The starting design is a 72-residue helical minibinder, modelled with its first and third helices against a mostly helical surface of the target, the homeobox protein SIX1 N-terminal SD domain-containing protein from Spiruromorpha.

Target sequence: MQRIMGNISVEQNDPCLFRLAAAFSSDQIDCICEALYQARDGAKLLELFEPNAHNVMFYRCRYYSSSVLRAYLYALYYGKRYEELFQTIASNTFEQRFYSELQDLWYKARYAENEERRQKELGAVEKYRLRKKHPPPRSIWDGQETIYSFKENARKL

Starting binder: NMTPAEREELRRTGIALAPILKRLLDFVATGDVDDPRQFLRDMIDALKEFEDTPFGRKVLTFIEQFEEILAQ

Predicted starting complex, target first:
Amino acid sequence: MQRIMGNISVEQNDPCLFRLAAAFSSDQIDCICEALYQARDGAKLLELFEPNAHNVMFYRCRYYSSSVLRAYLYALYYGKRYEELFQTIASNTFEQRFYSELQDLWYKARYAENEERRQKELGAVEKYRLRKKHPPPRSIWDGQETIYSFKENARKL
Amino acid sequence: NMTPAEREELRRTGIALAPILKRLLDFVATGDVDDPRQFLRDMIDALKEFEDTPFGRKVLTFIEQFEEILAQ
Repeated sequence: MQRIMGNISVEQNDPCLFRLAAAFSSDQIDCICEALYQARDGAKLLELFEPNAHNVMFYRCRYYSSSVLRAYLYALYYGKRYEELFQTIASNTFEQRFYSELQDLWYKARYAENEERRQKELGAVEKYRLRKKHPPPRSIWDGQETIYSFKENARKL
Repeated sequence: NMTPAEREELRRTGIALAPILKRLLDFVATGDVDDPRQFLRDMIDALKEFEDTPFGRKVLTFIEQFEEILAQ
């Protein structure tokens, strides 16, 4: 059992958990996270997802909604927390309708991590090599959706 | 399941509503406004442009709920 679930009684007395639970329903939190994600407001999202034991939104991203989880992933990207972003994508389940946008985020994070390490902007060849080195995990990629549909259509022609 | 048109509508609406929702977050955190009910009514007025979208309707509905609570 994860440490998060073992802290239920502490979370009930947590000032951060009390403020969030007192102010917003889960549907309202979904709306807030979705809007901030669509606006790519990384600074505000980082603020909402500060990593501490008292942040209810941080715990909910692991077990709750696609809006909260996608907003959390963007906060990690914006905060340059790339390894956490990669592990979070790989260890979660996502609906197929989000595969394309999460693959974009995956590659953007791989490029940004490399550019930061090298202190140099990547060219097209370097980006291509990174995409080959770091394919998306199975949690956000169904090779059958694009490649299989293409092959299936080609065979029937 | 969301069509490409519905996804683009959500993106556009989310971008437009994010500043309003940020002000709501600040209001809930501090309550530091002269007239809280009028503050929420001004948000409701700004949100009416988006009431014909599913996401805009959701946001409008929950701001109206906050305003109704303050009316009591």

Along binder helix 1, Leu10 rests on target Glu34 and Gln38, Ile15 on Ala39, Ala18 on Ala35, Leu25 on Phe24 and Ile32, and Val28 on Phe24. Binder Lys22 touches target Leu36 and forms a salt bridge with Asp41. From helix 3, Phe55, Lys58, Val59 and Phe62 gather around target Cys31, while Phe66 meets target Phe24.

All structures and outcomes here come from computation, and none is a laboratory measurement. Each round makes substitutions in the best binder so far, called the reference, and is judged against it.

## Round 1: Phe55→Lys

Binder Phe55 lies against target Cys31, Glu34 and Ala35. How does lysine fare in its place?

Prediction: The substitution is expected to reduce affinity sharply, and no reliable binding arrangement emerges. Lysine could in principle pair with target Glu34, but that probably cannot repay the loss of a broad nonpolar ring.

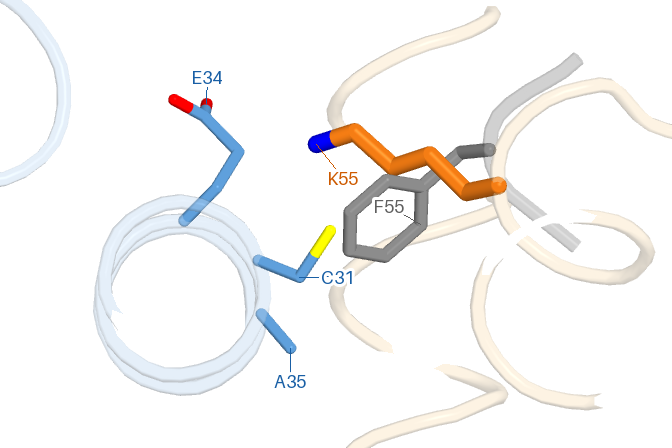
Phe55→Lys, with the old side chain in gray, the new one in orange, and target Cys31, Glu34 and Ala35 in blue. Only one of the repeated predictions is pictured each time, with dashes for its possible hydrogen bonds; the text goes by what most predictions agree on, which may be fewer bonds.

## Round 2: Arg11→Gln

Arg11, on helix 1, only grazes target Gln38. What follows from swapping it for neutral glutamine?

Prediction: The calculation strongly disfavors it. The binder docks differently, with Gln11 against target Cys31. The faint original contact does not explain so large an effect.

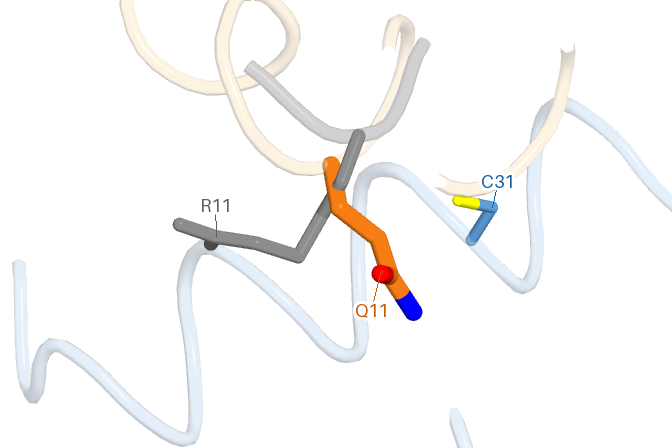
Arg11→Gln, shown with target Cys31.

## Round 3: Leu10→Ile

Binder Leu10 leans on target Glu34 and Gln38. Does it matter if the side chain branches closer to the backbone?

Prediction: The variant is predicted to bind more tightly and becomes the reference. Ile10 touches the same target residues, so the gain may come from a closer fit to the carbon portions of their side chains.

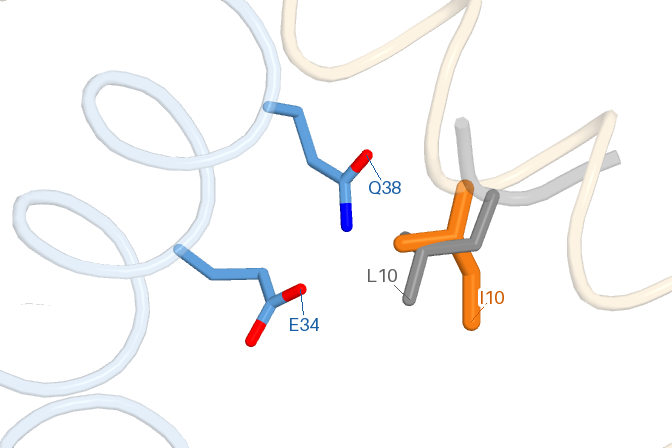
Leu10→Ile beside target Glu34 and Gln38.

## Round 4: Arg11→Ser/Phe27→Glu

In the new reference, Arg11 rests on target Gln38 and Phe27 on target Leu20. What do a small polar residue and an acid do at these helix 1 sites?

Prediction: Together they are predicted to destabilize the complex greatly, leaving the binder's placement uncertain. Putting a charge beside a target leucine is a plausible cost, though the two effects cannot be separated.

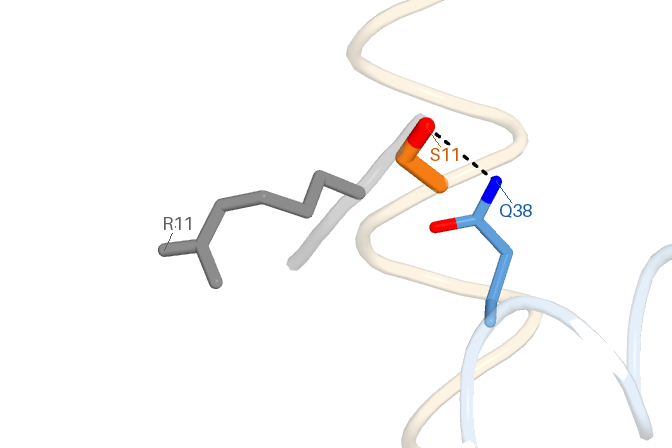
Arg11→Ser, shown with target Gln38.

## Round 5: Leu25→Gly/Gln65→Asn

Binder Leu25 now contacts target Ile32, Lys44 and Leu48, and Gln65 on helix 3 hydrogen-bonds to target Gln28. What happens when both residues shrink?

Prediction: Much weaker binding is predicted, with no dependable docking. Glycine removes a nonpolar side chain and tends to loosen helices, while asparagine may fall short of the hydrogen bond. Either could contribute.

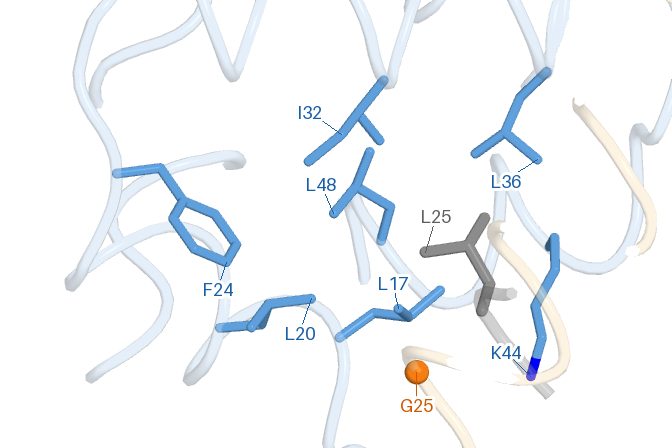
Leu25→Gly among target residues including Phe24, Ile32, Lys44 and Leu48.

## Round 6: Asn1→Tyr/Leu17→Pro

The binder's terminal Asn1 brushes target Arg97, and its Leu17 lightly touches target Ala35. How are tyrosine and proline received?

Prediction: The pair is predicted to be very harmful, and no clear bound position is found. Proline is the likelier cause, since it interrupts backbone hydrogen bonding within helix 1, but it is not tested alone.

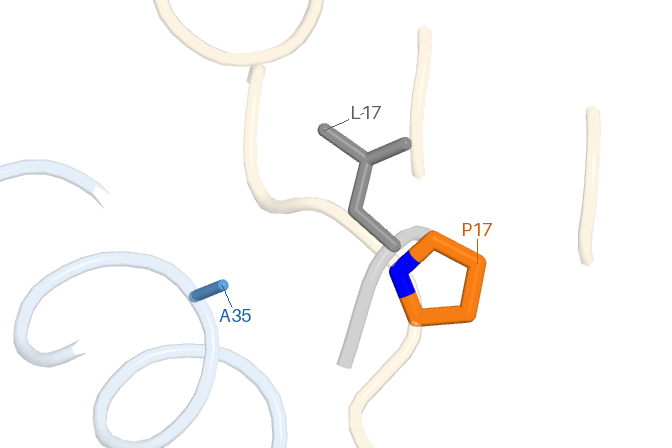
Binder Leu17→Pro, shown with target Ala35.

## Round 7: Leu25→Met/Phe62→Leu

Binder Leu25 meets target Ile32, Lys44 and Leu48, while Phe62 covers target Gln28, Cys31 and Ile32. What is the effect of reshaping both while keeping them nonpolar?

Prediction: These substitutions are expected to reduce affinity greatly. The binder shifts, placing Met25 on target Leu20 and Ile32. Leu62 misses target Cys31, and Lys22 stops packing against target Asp41. This patch seems to need particular shapes as well as hydrophobicity.

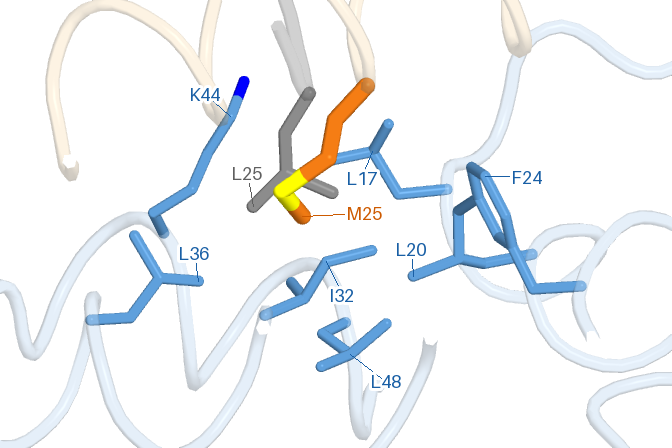
Leu25→Met with target residues including Leu20, Ile32, Lys44 and Leu48.

## Round 8: Ala18→Ile

Ala18, midway along helix 1, faces target Ala35. What does extra nonpolar bulk do here?

Prediction: Isoleucine is heavily disfavored by the calculation, which cannot place the binder with confidence. Facing alanines let helices approach closely, so a branched side chain probably has too little room.

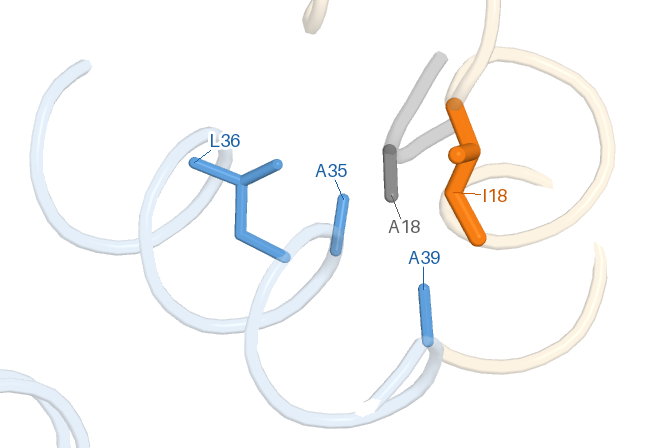
Ala18→Ile, shown with target Ala35, Leu36 and Ala39.

## Round 9: Lys22→Glu/Lys58→Tyr

Binder Lys22 touches target Leu36 and pairs with Asp41, and binder Lys58 lies on target Cys31. How does a charge reversal combine with a new aromatic ring?

Prediction: The combination is expected to enhance affinity, and both substitutions enter the reference. Tyr58 spans target Asp27 and Cys31. Glu22 keeps target Leu36 but sits near the like charge of Asp41.

The binder shifts, bringing its Leu17 onto target Ala35, Leu21 onto Cys31 and Gln65 onto Leu20. Meanwhile its Ile10 leaves target Glu34, Val28 leaves Phe24 and Phe55 leaves Cys31. The new packing may outweigh the lost salt bridge, but neither substitution can take sole credit.

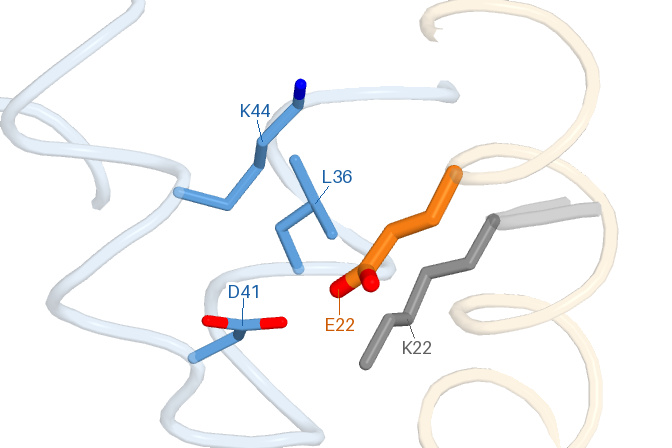
Lys22→Glu beside target Leu36, Asp41 and Lys44.

## Round 10: Arg7→Lys/Arg11→Lys

On helix 1, Arg7 hydrogen-bonds to the backbone of target Arg97, and Arg11 skims target Gln38. What if both keep their charge but become lysine?

Prediction: The exchange is predicted to be harmless, and the reference stays. Both lysines make only glancing contact with the same partners, suggesting that the hydrogen bond adds little.

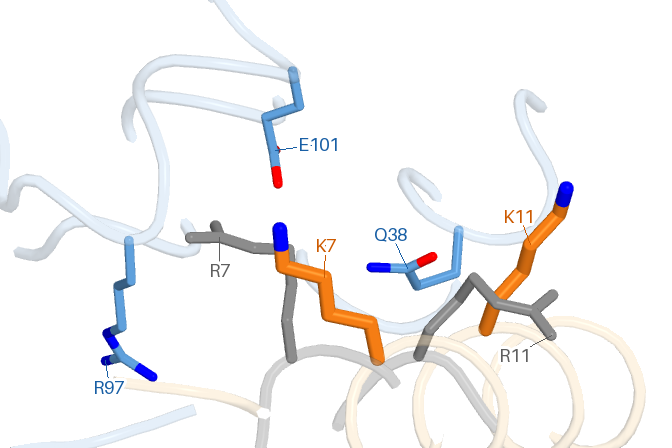
Arg7→Lys/Arg11→Lys with target Gln38, Arg97 and Glu101.

## Round 11: Asn1→Ile/Leu40→Ile

Binder Asn1 just reaches target Arg97, and Leu40 on helix 2 has no lasting target contact. What does isoleucine do at both?

Prediction: The variant is predicted to bind far more weakly. Neither isoleucine engages the target steadily, yet the binder moves. Its Leu17 and Ala18 leave target Ala35, Met2 leaves target Arg97, and Asp26 nears the like-charged target Glu47. Altered packing within the binder may be responsible.

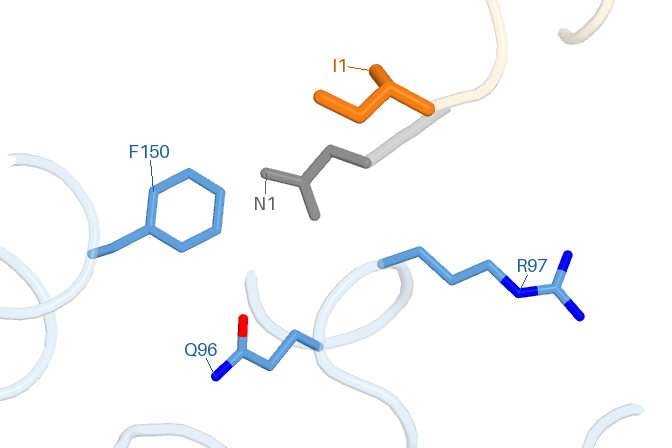
Asn1→Ile, shown with target Gln96, Arg97 and Phe150.

## Round 12: Tyr58→Gln

Binder Tyr58 lies across target Asp27 and Cys31. How does a flexible amide compare?

Prediction: Glutamine is predicted to destabilize the complex severely. It retains only target Cys31, and the binder slides. Its Val28 and Phe66 gain target Phe24, but its Leu17 and Ala18 lose target Ala35, and Leu21 loses Cys31. The ring may help set the binder's position.

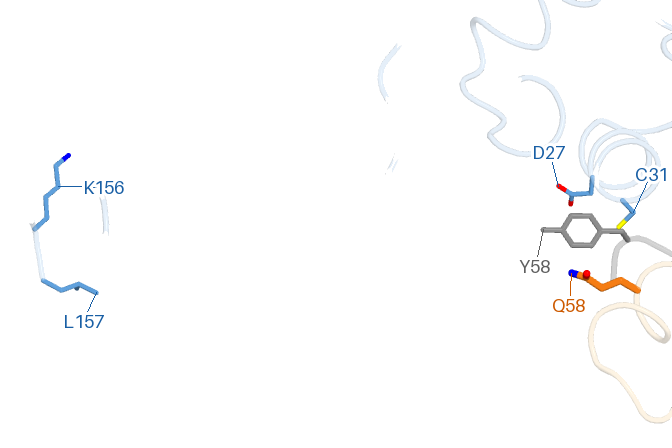
Tyr58→Gln with target Asp27, Cys31, Lys156 and Leu157.

## Round 13: Ile15→Val

Ile15, on helix 1, touches target Ala39. What comes of trimming one carbon?

Prediction: Affinity is expected to stay about the same, so the reference is kept. Valine still reaches target Ala39, which apparently makes the extra carbon dispensable.

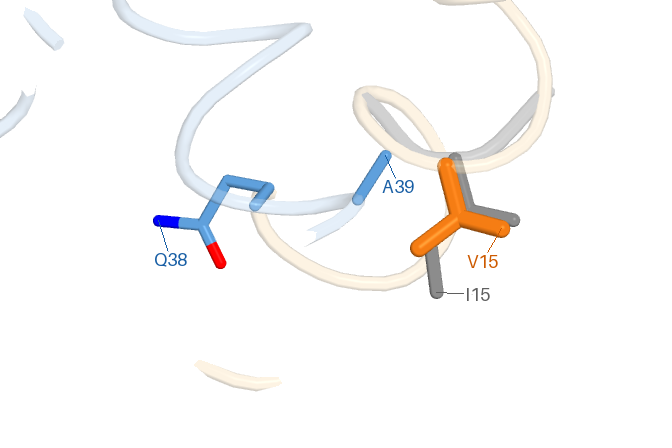
Ile15→Val beside target Gln38 and Ala39.

## Round 14: Tyr58→His

Binder Tyr58 still covers target Asp27 and Cys31. How does a smaller, more polar ring perform?

Prediction: The calculation has no real preference, and tyrosine stays. Histidine preserves both contacts. Set beside the glutamine result, this suggests that a flat ring matters more than tyrosine's hydroxyl.

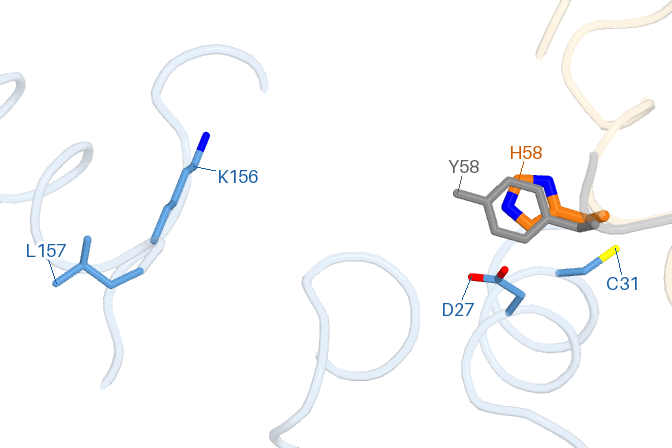
Tyr58→His with target Asp27, Cys31, Lys156 and Leu157.

## Round 15: Ile10→Glu/Gln72→Asp

Binder Ile10 rests on target Gln38, and the terminal Gln72 grazes target Arg19. What happens when both become acidic?

Prediction: The pair is expected to reduce affinity. Glu10 sits near target Glu34, Asp72 finds no steady partner, and binder Met2, Ala18 and Gln65 each lose packing. Repulsion between the glutamates is a likely cause, although it is not isolated.

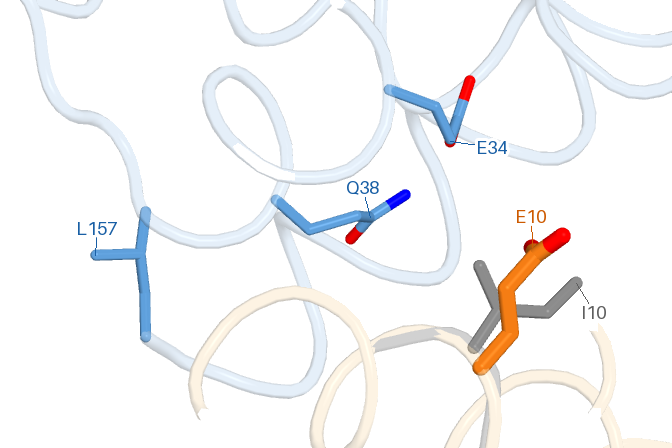
Ile10→Glu with target Glu34, Gln38 and Leu157.

## Round 16: Arg11→Gln

Binder Arg11 makes only slight contact with target Gln38. What does the substitution from round 2 do in the present reference?

Prediction: Here it is predicted to be harmless, though it is not carried forward. Gln11 brushes target Gln38 as arginine does. The intervening substitutions may have made the docking harder to disturb.

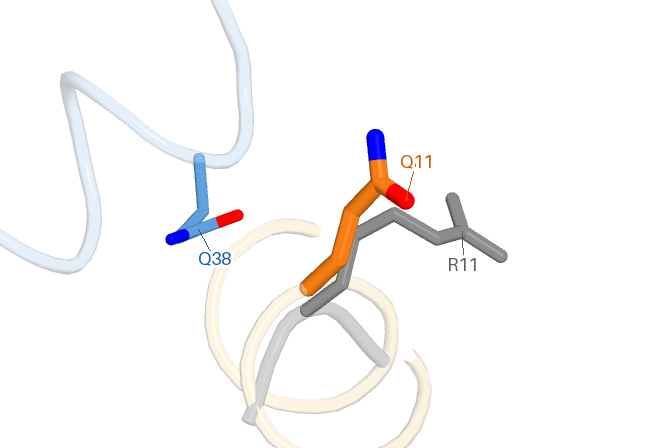
Arg11→Gln beside target Gln38.

## Round 17: Asn1→Leu/Leu17→Val

Binder Asn1 skims target Arg97, and binder Leu17 now sits on target Ala35. What do a nonpolar terminus and a shorter side chain change?

Prediction: Little change in affinity is expected, and the reference stands. Leu1 has no stable contact, and Val17 scarcely reaches target Ala35. Binder Phe55 regains target Cys31, perhaps offsetting packing lost by binder Ala18 and Ile69.

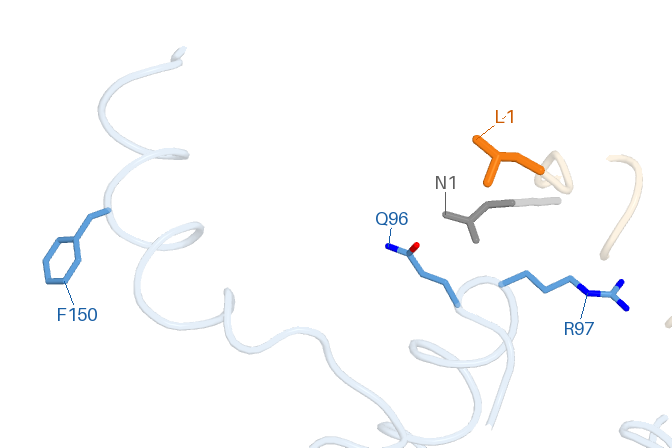
Asn1→Leu, shown with target Gln96, Arg97 and Phe150.

## Round 18: Leu40→Thr

Leu40, on helix 2, makes no sustained contact with the target. What does a smaller, polar residue do there?

Prediction: Threonine is predicted to be very harmful. It also stays off the target, but the binder shifts much as in round 11. Its Leu17, Ala18 and Leu21 lose contacts, and Asp26 approaches target Glu47. Leucine probably supports the fold that aligns the binding helices, a role that residues branched next to the backbone may fill poorly.

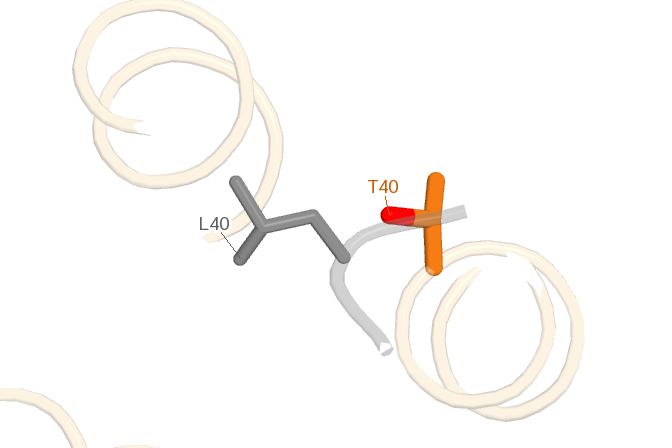
Leu40→Thr, with no target residue near enough to be drawn.

## What the target asks of a binder

The best design overall carries Leu10→Ile/Lys22→Glu/Lys58→Tyr. It is predicted to bind far more tightly than the starting design, and its interface is modelled with confidence.

Final binder: NMTPAEREEIRRTGIALAPILERLLDFVATGDVDDPRQFLRDMIDALKEFEDTPFGRYVLTFIEQFEEILAQ

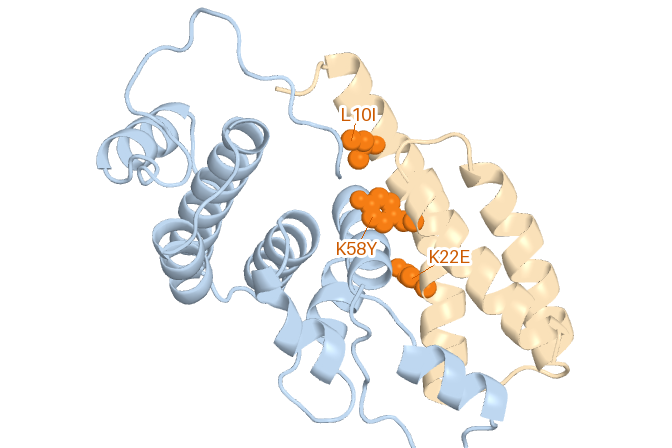
The final complex, with the target in pale blue, the binder in pale orange, and the substituted Ile10, Glu22 and Tyr58 as orange spheres.

The predictions favor a largely nonpolar face covering the target from Leu20 to Ala39. On binder helix 1, that means isoleucine at 10, isoleucine or valine at 15, and a small alanine at 18 against target Ala35. On helix 3, it means phenylalanine at 55 and a ring, tyrosine or histidine, at 58 over target Asp27 and Cys31. Binder Leu25, Phe27 and Phe62 also look worth keeping, though the evidence comes only from paired substitutions.

Polar contacts border this face in the model. Binder Asp26 pairs with target Lys44, Arg57 pairs with target Asp27, and Thr61 and Gln65 hydrogen-bond to target Gln28, but their individual worth is untested. Binder Glu22 is favored in company with Tyr58 and has no demonstrated benefit of its own.

In the final design, the calculation tolerates modest changes at binder positions 7, 11 and 17. It disfavors bulk at 18, lysine at 55 and glutamine at 58, as well as pairs that put proline or glycine into helix 1 or an acid at 10 or 27. It also favors keeping Leu40, which appears to support the interface from within the binder.